The target was the C-terminal domain-containing protein of a Micromonospora TetR tetracycline repressor: MPRDDWKGVVNQILYGLIFTRELDDVAASRMADAMVERQHFVAGPGVYAAAILRARRHRGPLTDEMPTPHGEEGFRAFLELLAAELDARRPWRRTTS

The starting binder was a nanobody: EVQLAESGGGLVEPGGSLRLSCAASGRTFSDYAMGWGRQAPGKQRELVATISPDGEIFYVDSVKGRFTISRDNAKNTVYLQMNSLKPEDTAVYYCNAQREIGGVLLLESWGQGTQVTVSS

The two are predicted to dock like this:
């Protein structure tokens, strides 16, 4: 993991979007579902929500390590949608394996 | 679930070439986006290349023009041809399989990894 866990989360999110045509509410909803309910995102949704908040506050580029055809601005807009989709699912259930 | 086994790693001099292979078993290979990630000591695992079921390809900028991903659906195998290798390419290389759901790639599995060392 990077020195800051939030950057690793950003890269993981970007990786999930490499073939996504539109960074819209449908894509954000699917990723939020995966974060809340699926093993693909094994940390709790609170970890991802915190990392997204930290990324939104970051003054430098988010896509510098993994460029996206949607651009920096498009990705930042997506993080806003994703944060909203996670918040809409509160309170989050804990899953034990 | 799909199970993945990488091979083809080794020690090579800068400027050299290696070809990695990843054999998949289990569920239908042709439904997965297949890819490669790598992890250098003390660093996070990073994406290298991904090829979709339909043949759409993504490379990270650091490997564009040097690495080529391909797949052979008849052999359930994905390949990574690595040319013009540099010391910074030194890492354990992992094959991965992802399923696309709603336009988003969701990781299903990683292989165990194969070591690539680029050193003079």
């Amino acid at each position: 993991m990077p020195r800051d866990d939030w950057k690793g989360v950003v890269n993981q999110i970007l990786y999930g979007l490499i073939f996504t045509r539109e960074l819209d509410d449908v894509a954000a909803s699917r990723m939020a579902d995966a974060m809340v309910e699926r093993q693909h995102f094994v940390a709790g949704p609170g970890v991802y929500a915190a990392a997204i908040l930290r990324a939104r506050r970051h003054r430098g580029p988010l896509t510098d390590e993994m460029p996206t055809p949607h651009g920096e601005e498009g990705f930042r807009a997506f993080l806003e949608l994703l944060a909203a989709e996670l918040d809409a699912r509160r309170p989050w259930r804990r899953t034990t394996s | 679930e799909v199970q993945l086994a990488e091979s083809g790693g080794g020690l090579v001099e800068p400027g050299g070439s290696l070809r990695l292979s990843c054999a998949a078993s289990g569920r239908t290979f042709s439904d997965y986006a297949m890819g490669w990630g790598r992890q250098a000591p003390g660093k996070q695992r990073e994406l290298v290349a991904t090829i979709s079921p339909d043949g759409e390809i993504f490379y990270v900028d650091s490997v564009k023009g040097r690495f080529t991903i391909s797949r052979d659906n008849a052999k359930n195998t994905v390949y990574l041809q690595m040319n013009s290798l540099k010391p910074e390419d030194t890492a354990v290389y992992y094959c991965n399989a992802q399923r696309e759901i709603g336009g988003v790639l969701l990781l299903e599995s990683w292989g165990q990894g194969t070591q690539v060392t680029v050193s003079s």

At the site, Tyr15, Gly16 and Ile18 lay in a target helix that ran into a loop bearing Phe19, Thr20 and Arg21. Nearby were helical Ala27, Arg30 and Ala34, and loops carrying His40, Phe41, Met66 and Pro67. The nanobody, numbered sequentially here, met this surface with CDR2, CDR3 and some framework. All structures were models, and computation rather than experiment decided whether a change strengthened binding, weakened it or left it alone.

The first trial put asparagine in place of Ser52 in CDR2 and, in CDR3, aspartate in place of Gly103 and tyrosine in place of Leu106. Ser52 had touched the target's Phe19, Gly103 had made a backbone hydrogen bond to Thr20, and Leu106 had rested against Ala34 and His40. The combination was predicted to boost binding, and it became the working design. Asn52 stayed on Phe19, Asp103 added hydrogen bonds to the backbone of Thr20 and Arg21, and Tyr106 extended its reach to Phe41. These gains plausibly outweighed a few losses elsewhere, though no single replacement could be credited.

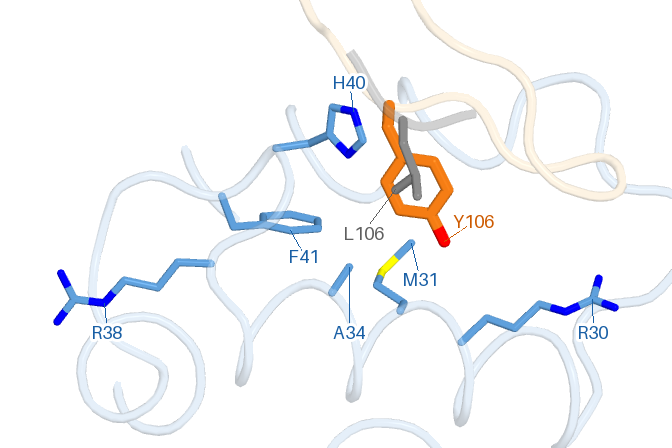
Tyrosine in place of Leu106 near Ala34, His40 and Phe41, with the old side chain gray, the new one orange and target residues blue. Here and below, any dashes link polar atoms that lie close in one sampled model; a bond that most other predictions lack is treated as absent in the text.

The second trial put leucine in place of Phe58, a CDR2 residue lying against the target's Ile18 and Phe19. This was computed to be unfavorable and was dropped. Leucine kept Phe19 and reached Pro67 but let go of Ile18, suggesting that covering Ile18 mattered.

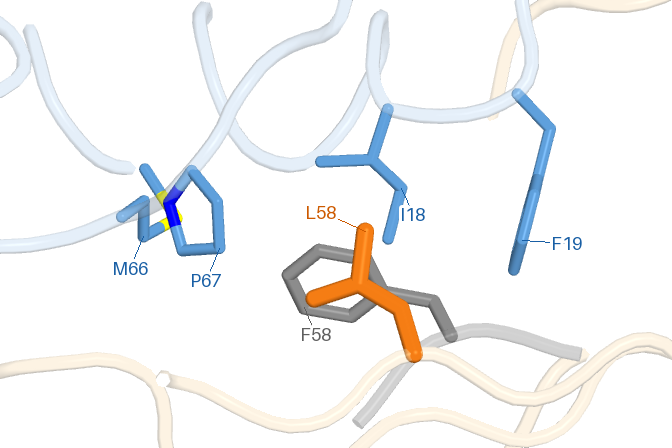
Leucine in place of Phe58, with the target's Ile18, Phe19, Met66 and Pro67.

Next came tryptophan in place of Asn52, serine in place of Phe58 and histidine in place of Asp103. The first two positions had contacted Phe19, with Phe58 also covering Ile18, while Asp103 had bonded to Thr20 and Arg21. The predicted effect was strongly negative, and the working design stood. No reliable binding arrangement emerged, so there were no new contacts to interpret.

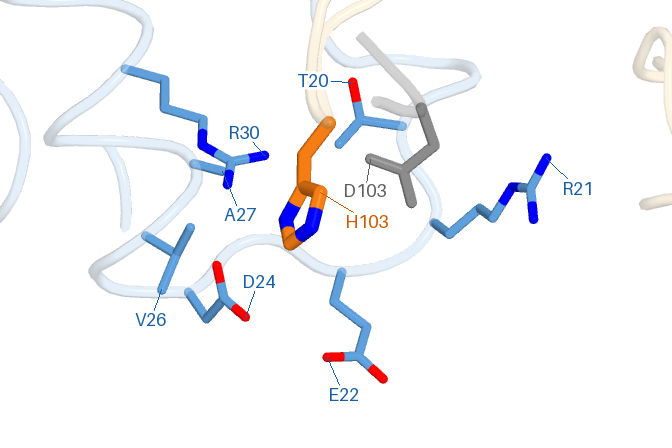
Histidine in place of Asp103, with the target's Thr20, Arg21 and Glu22.

The fourth trial put isoleucine in place of Val104, which had touched the target's Gly16 and Leu17 from CDR3. This was expected to enhance affinity, and it was carried forward. Ile104 lay against Gly16 and Ala27, while the framework's Leu47 regained contact with Met66. The extra carbon probably fitted the space between these small helical residues more snugly.

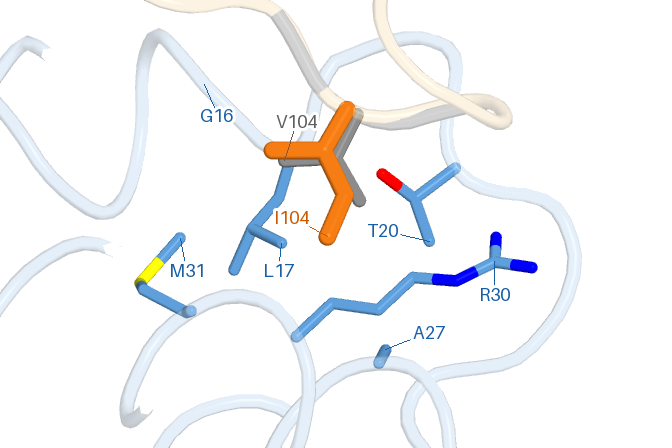
Isoleucine in place of Val104, with the target's Gly16, Leu17 and Ala27.

The fifth trial combined threonine in place of Ile57, isoleucine in place of Phe58 and aspartate in place of Gly102. Ile57 had only grazed the target's Phe19 and Gly102 its Arg30, whereas Phe58 had covered Ile18 and Phe19. The set was predicted to diminish binding sharply and was discarded. Asp102 formed a salt bridge with Arg30, but Thr57 made no lasting contact, Ile58 touched only Phe19, and Asp103 lost its bond to Arg21. Uncovering Ile18 may again have contributed.

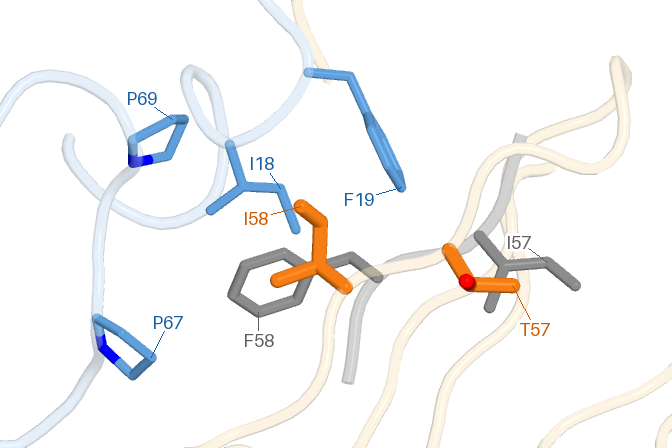
Isoleucine in place of Phe58 and threonine in place of Ile57, with the target's Ile18, Phe19 and Pro67.

The sixth trial brought alanine in place of Thr50 in CDR2, with lysine in place of Tyr106 and glycine in place of Glu108 in CDR3. Thr50 had hydrogen-bonded to the target's Tyr15 and touched Ile18 and Phe19; Tyr106 had met Ala34, His40 and Phe41; Glu108 had leaned on His40. The result was computed to be highly unfavorable and was set aside. The complex could not be modelled with confidence, perhaps because two parts of the interface were disturbed at once.

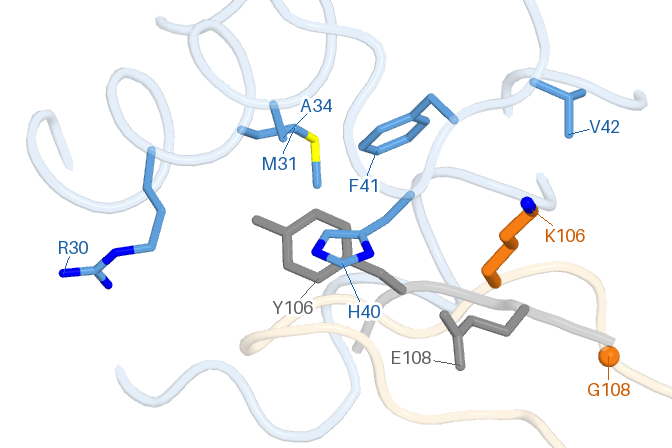
Lysine in place of Tyr106 and glycine in place of Glu108, with the target's Ala34, His40 and Phe41.

The seventh trial isolated aspartate in place of Gly102, which had just brushed the target's Arg30. The predicted effect was neutral, so glycine stayed. The salt bridge appeared and the binder's Gln44 bonded to the backbone of Asp4, while its Gln98 lost a hydrogen bond to Tyr15. Surface charge pairs often repay little more than the cost of shedding water, which may have applied here.

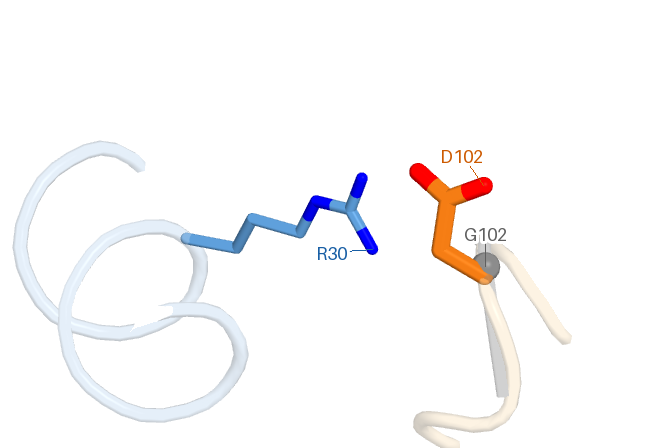
Aspartate in place of Gly102, with the target's Arg30.

The eighth trial put leucine in place of Gly102, glutamine in place of Asp103 and leucine in place of Glu108. The old residues had, respectively, skimmed the target's Arg30, bonded to Thr20 and Arg21, and rested on His40. The trio was expected to reduce affinity and was not kept. Leu102 engaged Arg30 and Gln103 preserved the hydrogen bonds, but close packing with Thr20 disappeared and Leu108 hardly reached His40. The looser fit at those two points was a possible cause.

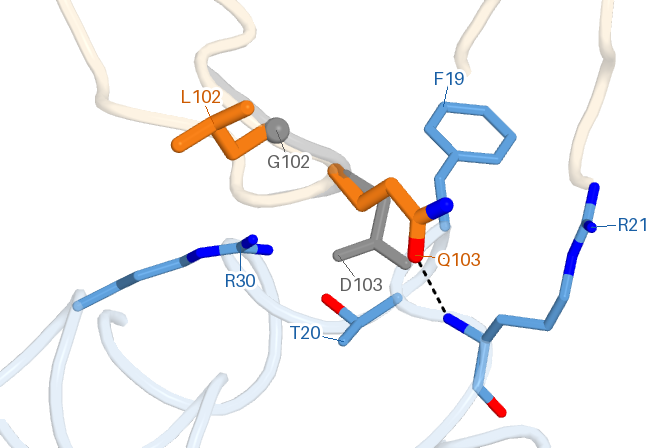
Glutamine in place of Asp103 and leucine in place of Gly102, with the target's Thr20, Arg21 and Arg30.

The ninth trial introduced phenylalanine in place of Glu56, histidine in place of Ile104 and tyrosine in place of Glu108. Glu56 had contacted the target's Phe19 from CDR2, Ile104 had met Gly16 and Ala27, and Glu108 had met His40. Binding was predicted to stay about level, and the working design remained. The nanobody shifted, leaving Phe56 and His104 with only glancing contacts, while Tyr108 made a backbone hydrogen bond to His40. The binder's Ala33 picked up Tyr15 and Phe19 as Thr50 released Tyr15 and Ile18, so gains and losses apparently balanced.

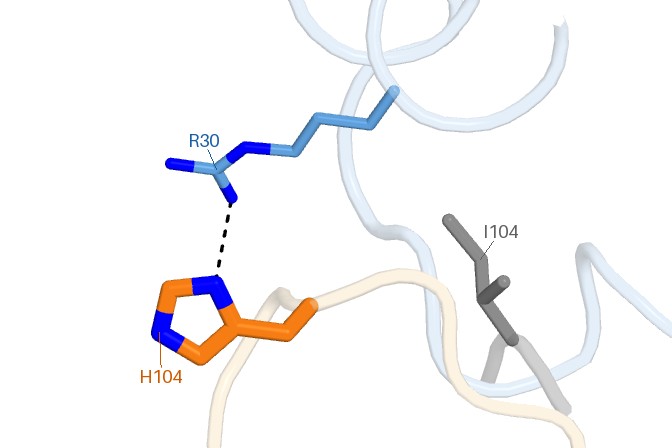
Histidine in place of Ile104 near the target's Arg30, with the old binder laid onto the new pose.

The tenth trial put threonine in place of Pro53 and isoleucine in place of Phe58 in CDR2, and alanine in place of Gln98 in CDR3. Pro53 had no consistent partner, Phe58 had covered the target's Ile18 and Phe19, and Gln98 had touched and hydrogen-bonded to Tyr15. The predicted effect was positive, and all three joined the working design. Thr53 stayed clear of the target, but this time Ile58 spanned Ile18, Phe19 and Pro67. Tyr15 lost its hydrogen bonds to binder positions 50, 96 and 98, yet still touched Ala98 and gained Leu105, while the framework's Leu47 and Val60 reached Pro67. Broader nonpolar contact seemed to outweigh the lost bonds, although the replacements could not be judged separately.

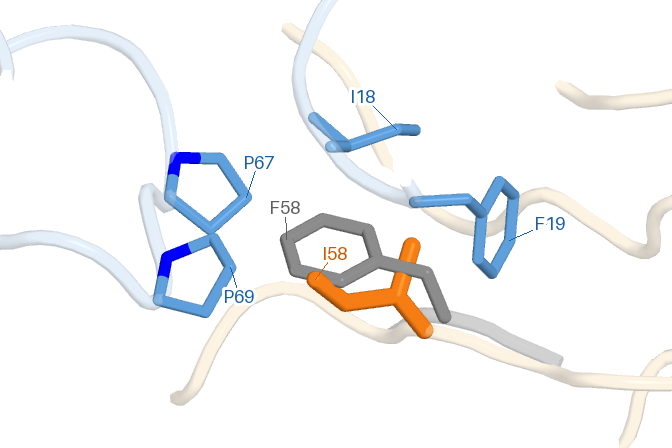
Isoleucine in place of Phe58, with the target's Ile18, Phe19 and Pro67.

The eleventh trial placed phenylalanine in place of Asp103, arginine in place of Leu105 and arginine in place of Leu107. Asp103 had held the target's Thr20 and Arg21, and Leu107 had touched Tyr15. Leu105 had nestled against Tyr15, Gly16, Ile18 and Phe19, with a backbone hydrogen bond to Gly16. These replacements were expected to reduce affinity greatly and were rejected. The model offered no dependable pose; positive charges may have been poorly suited to so nonpolar a patch.

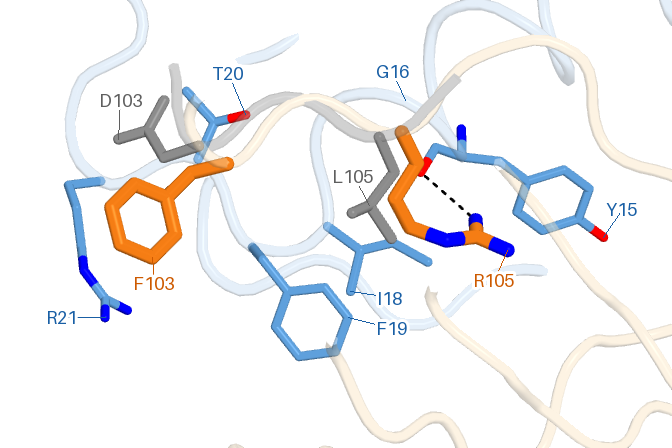
Arginine in place of Leu105 and phenylalanine in place of Asp103, with the target's Tyr15, Ile18, Phe19 and Thr20.

The twelfth trial tested only threonine in place of Ile57, at the fringe of the target's Phe19. It was computed to be neutral and was not adopted. Threonine touched Phe19 just as faintly, suggesting that this side chain contributed little.

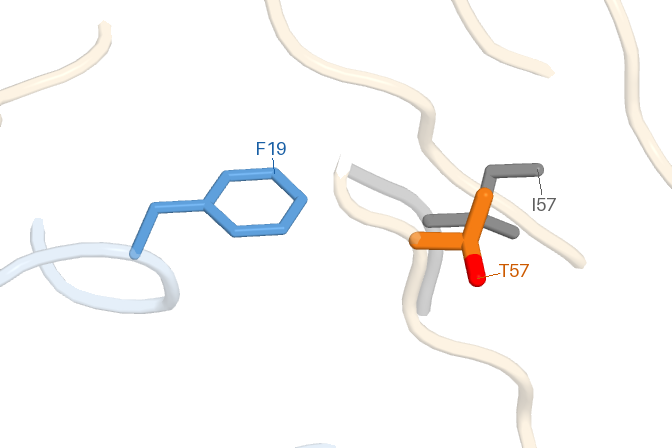
Threonine in place of Ile57, with the target's Phe19.

The thirteenth trial put threonine in place of Arg99, a CDR3 residue in marginal contact with the target's His40. Expected affinity was essentially unchanged, so arginine remained. Threonine sat more firmly against His40, but that contact apparently added little.

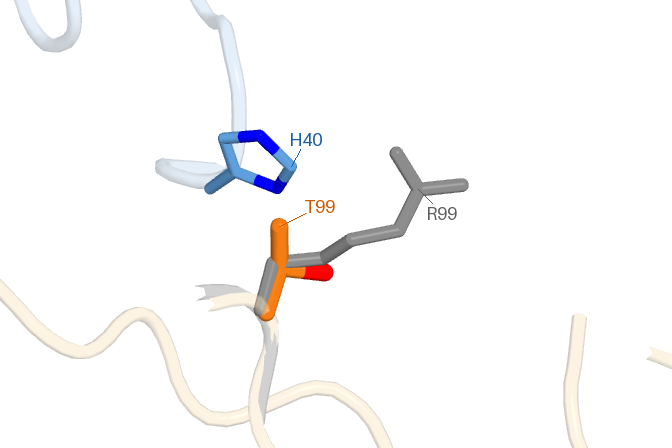
Threonine in place of Arg99, with the target's His40.

The fourteenth trial put phenylalanine in place of Leu105, the residue touching the target's Tyr15, Gly16, Ile18 and Phe19. This was predicted to diminish binding severely, and leucine was retained. Phe105 kept Gly16, including the backbone bond, and Phe19, but lost Tyr15 and Ile18. The binder's Leu47 and Ile58 also came away from Pro67. The rigid ring probably fitted this spot poorly and unsettled the neighboring packing.

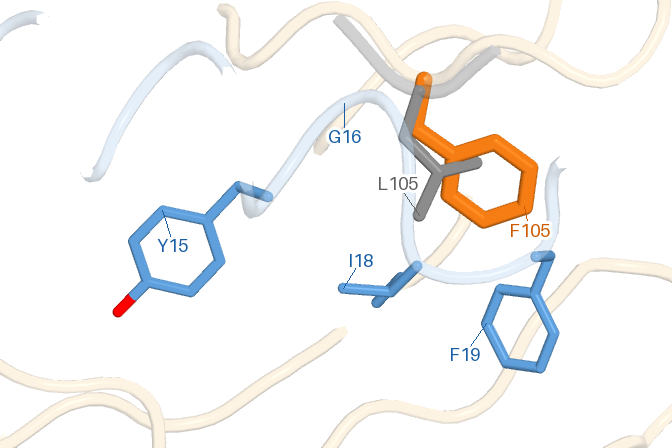
Phenylalanine in place of Leu105, with the target's Tyr15, Gly16, Ile18 and Phe19.

The fifteenth trial returned to aspartate in place of Gly102, still barely within reach of the target's Arg30 in the updated working design. The predicted effect was again negligible, and it was left out. The salt bridge formed with no losses elsewhere, strengthening the inference that it was worth little.

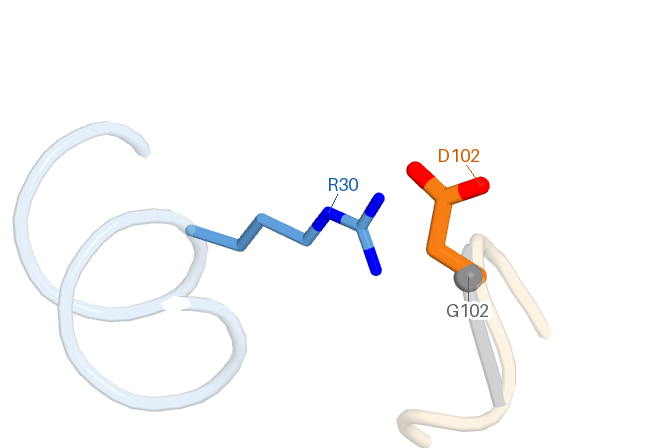
Aspartate in place of Gly102, with the target's Arg30.

The sixteenth trial put glutamine in place of Ile104, methionine in place of Leu105 and aspartate in place of Tyr106. Ile104 had met the target's Gly16 and Ala27, Leu105 had met Tyr15, Gly16, Ile18 and Phe19, and Tyr106 had met His40 and Phe41. The combination was computed to be very unfavorable and was dropped. Met105 and Asp106 kept their predecessors' partners, and Gln104 reached Leu17, Arg30 and Met31 while bonding to the backbone of Ala27. The contacts did not explain the decline, though burying polar groups may have been costly.

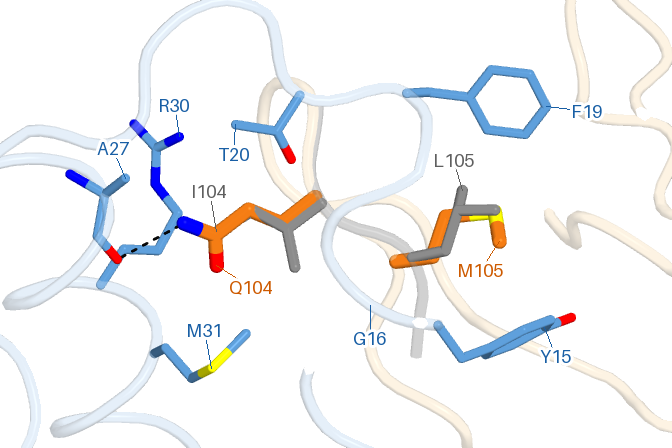
Methionine in place of Leu105 and glutamine in place of Ile104, with the target's Gly16, Phe19, Ala27 and Met31.

The best design overall was therefore the one from the tenth trial, carrying Asn52, Thr53, Ile58, Ala98, Asp103, Ile104 and Tyr106. Its interface was modelled with confidence, and it was predicted to bind far better than the starting nanobody.

Its sequence was: EVQLAESGGGLVEPGGSLRLSCAASGRTFSDYAMGWGRQAPGKQRELVATINTDGEIIYVDSVKGRFTISRDNAKNTVYLQMNSLKPEDTAVYYCNAAREIGDILYLESWGQGTQVTVSS

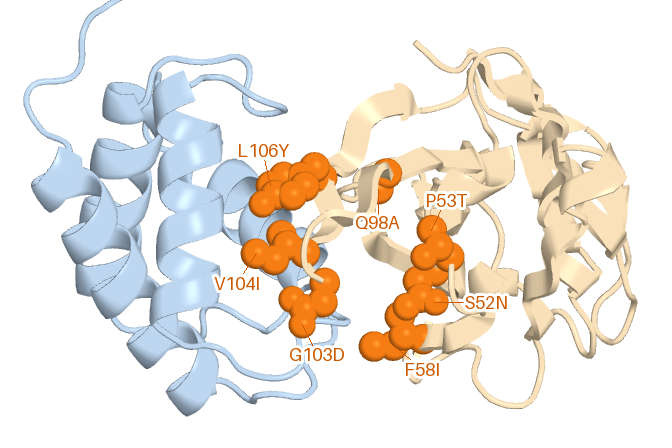
The final complex, with the target pale blue, the binder pale orange and side chains differing from the start as orange spheres.

The predictions favored a close, largely nonpolar fit over the target's Tyr15, Gly16, Ile18 and Phe19, extending to Pro67. On the binder, that meant leucine at 105 with its backbone bonded to Gly16, isoleucine at 104, and a hydrophobic residue at 58 that kept hold of Ile18, supported by Leu47 and Thr50. Aspartate at 103 against Thr20 and Arg21, and tyrosine at 106 against His40 and Phe41, belonged to the favored design, though neither was tested alone. The replacements tried singly at 57, 99 and 102 made little difference, even with a salt bridge to Arg30. The predictions argued against phenylalanine at 105, leucine at 58 and, less certainly because they came in combinations, charged side chains at 105 through 107.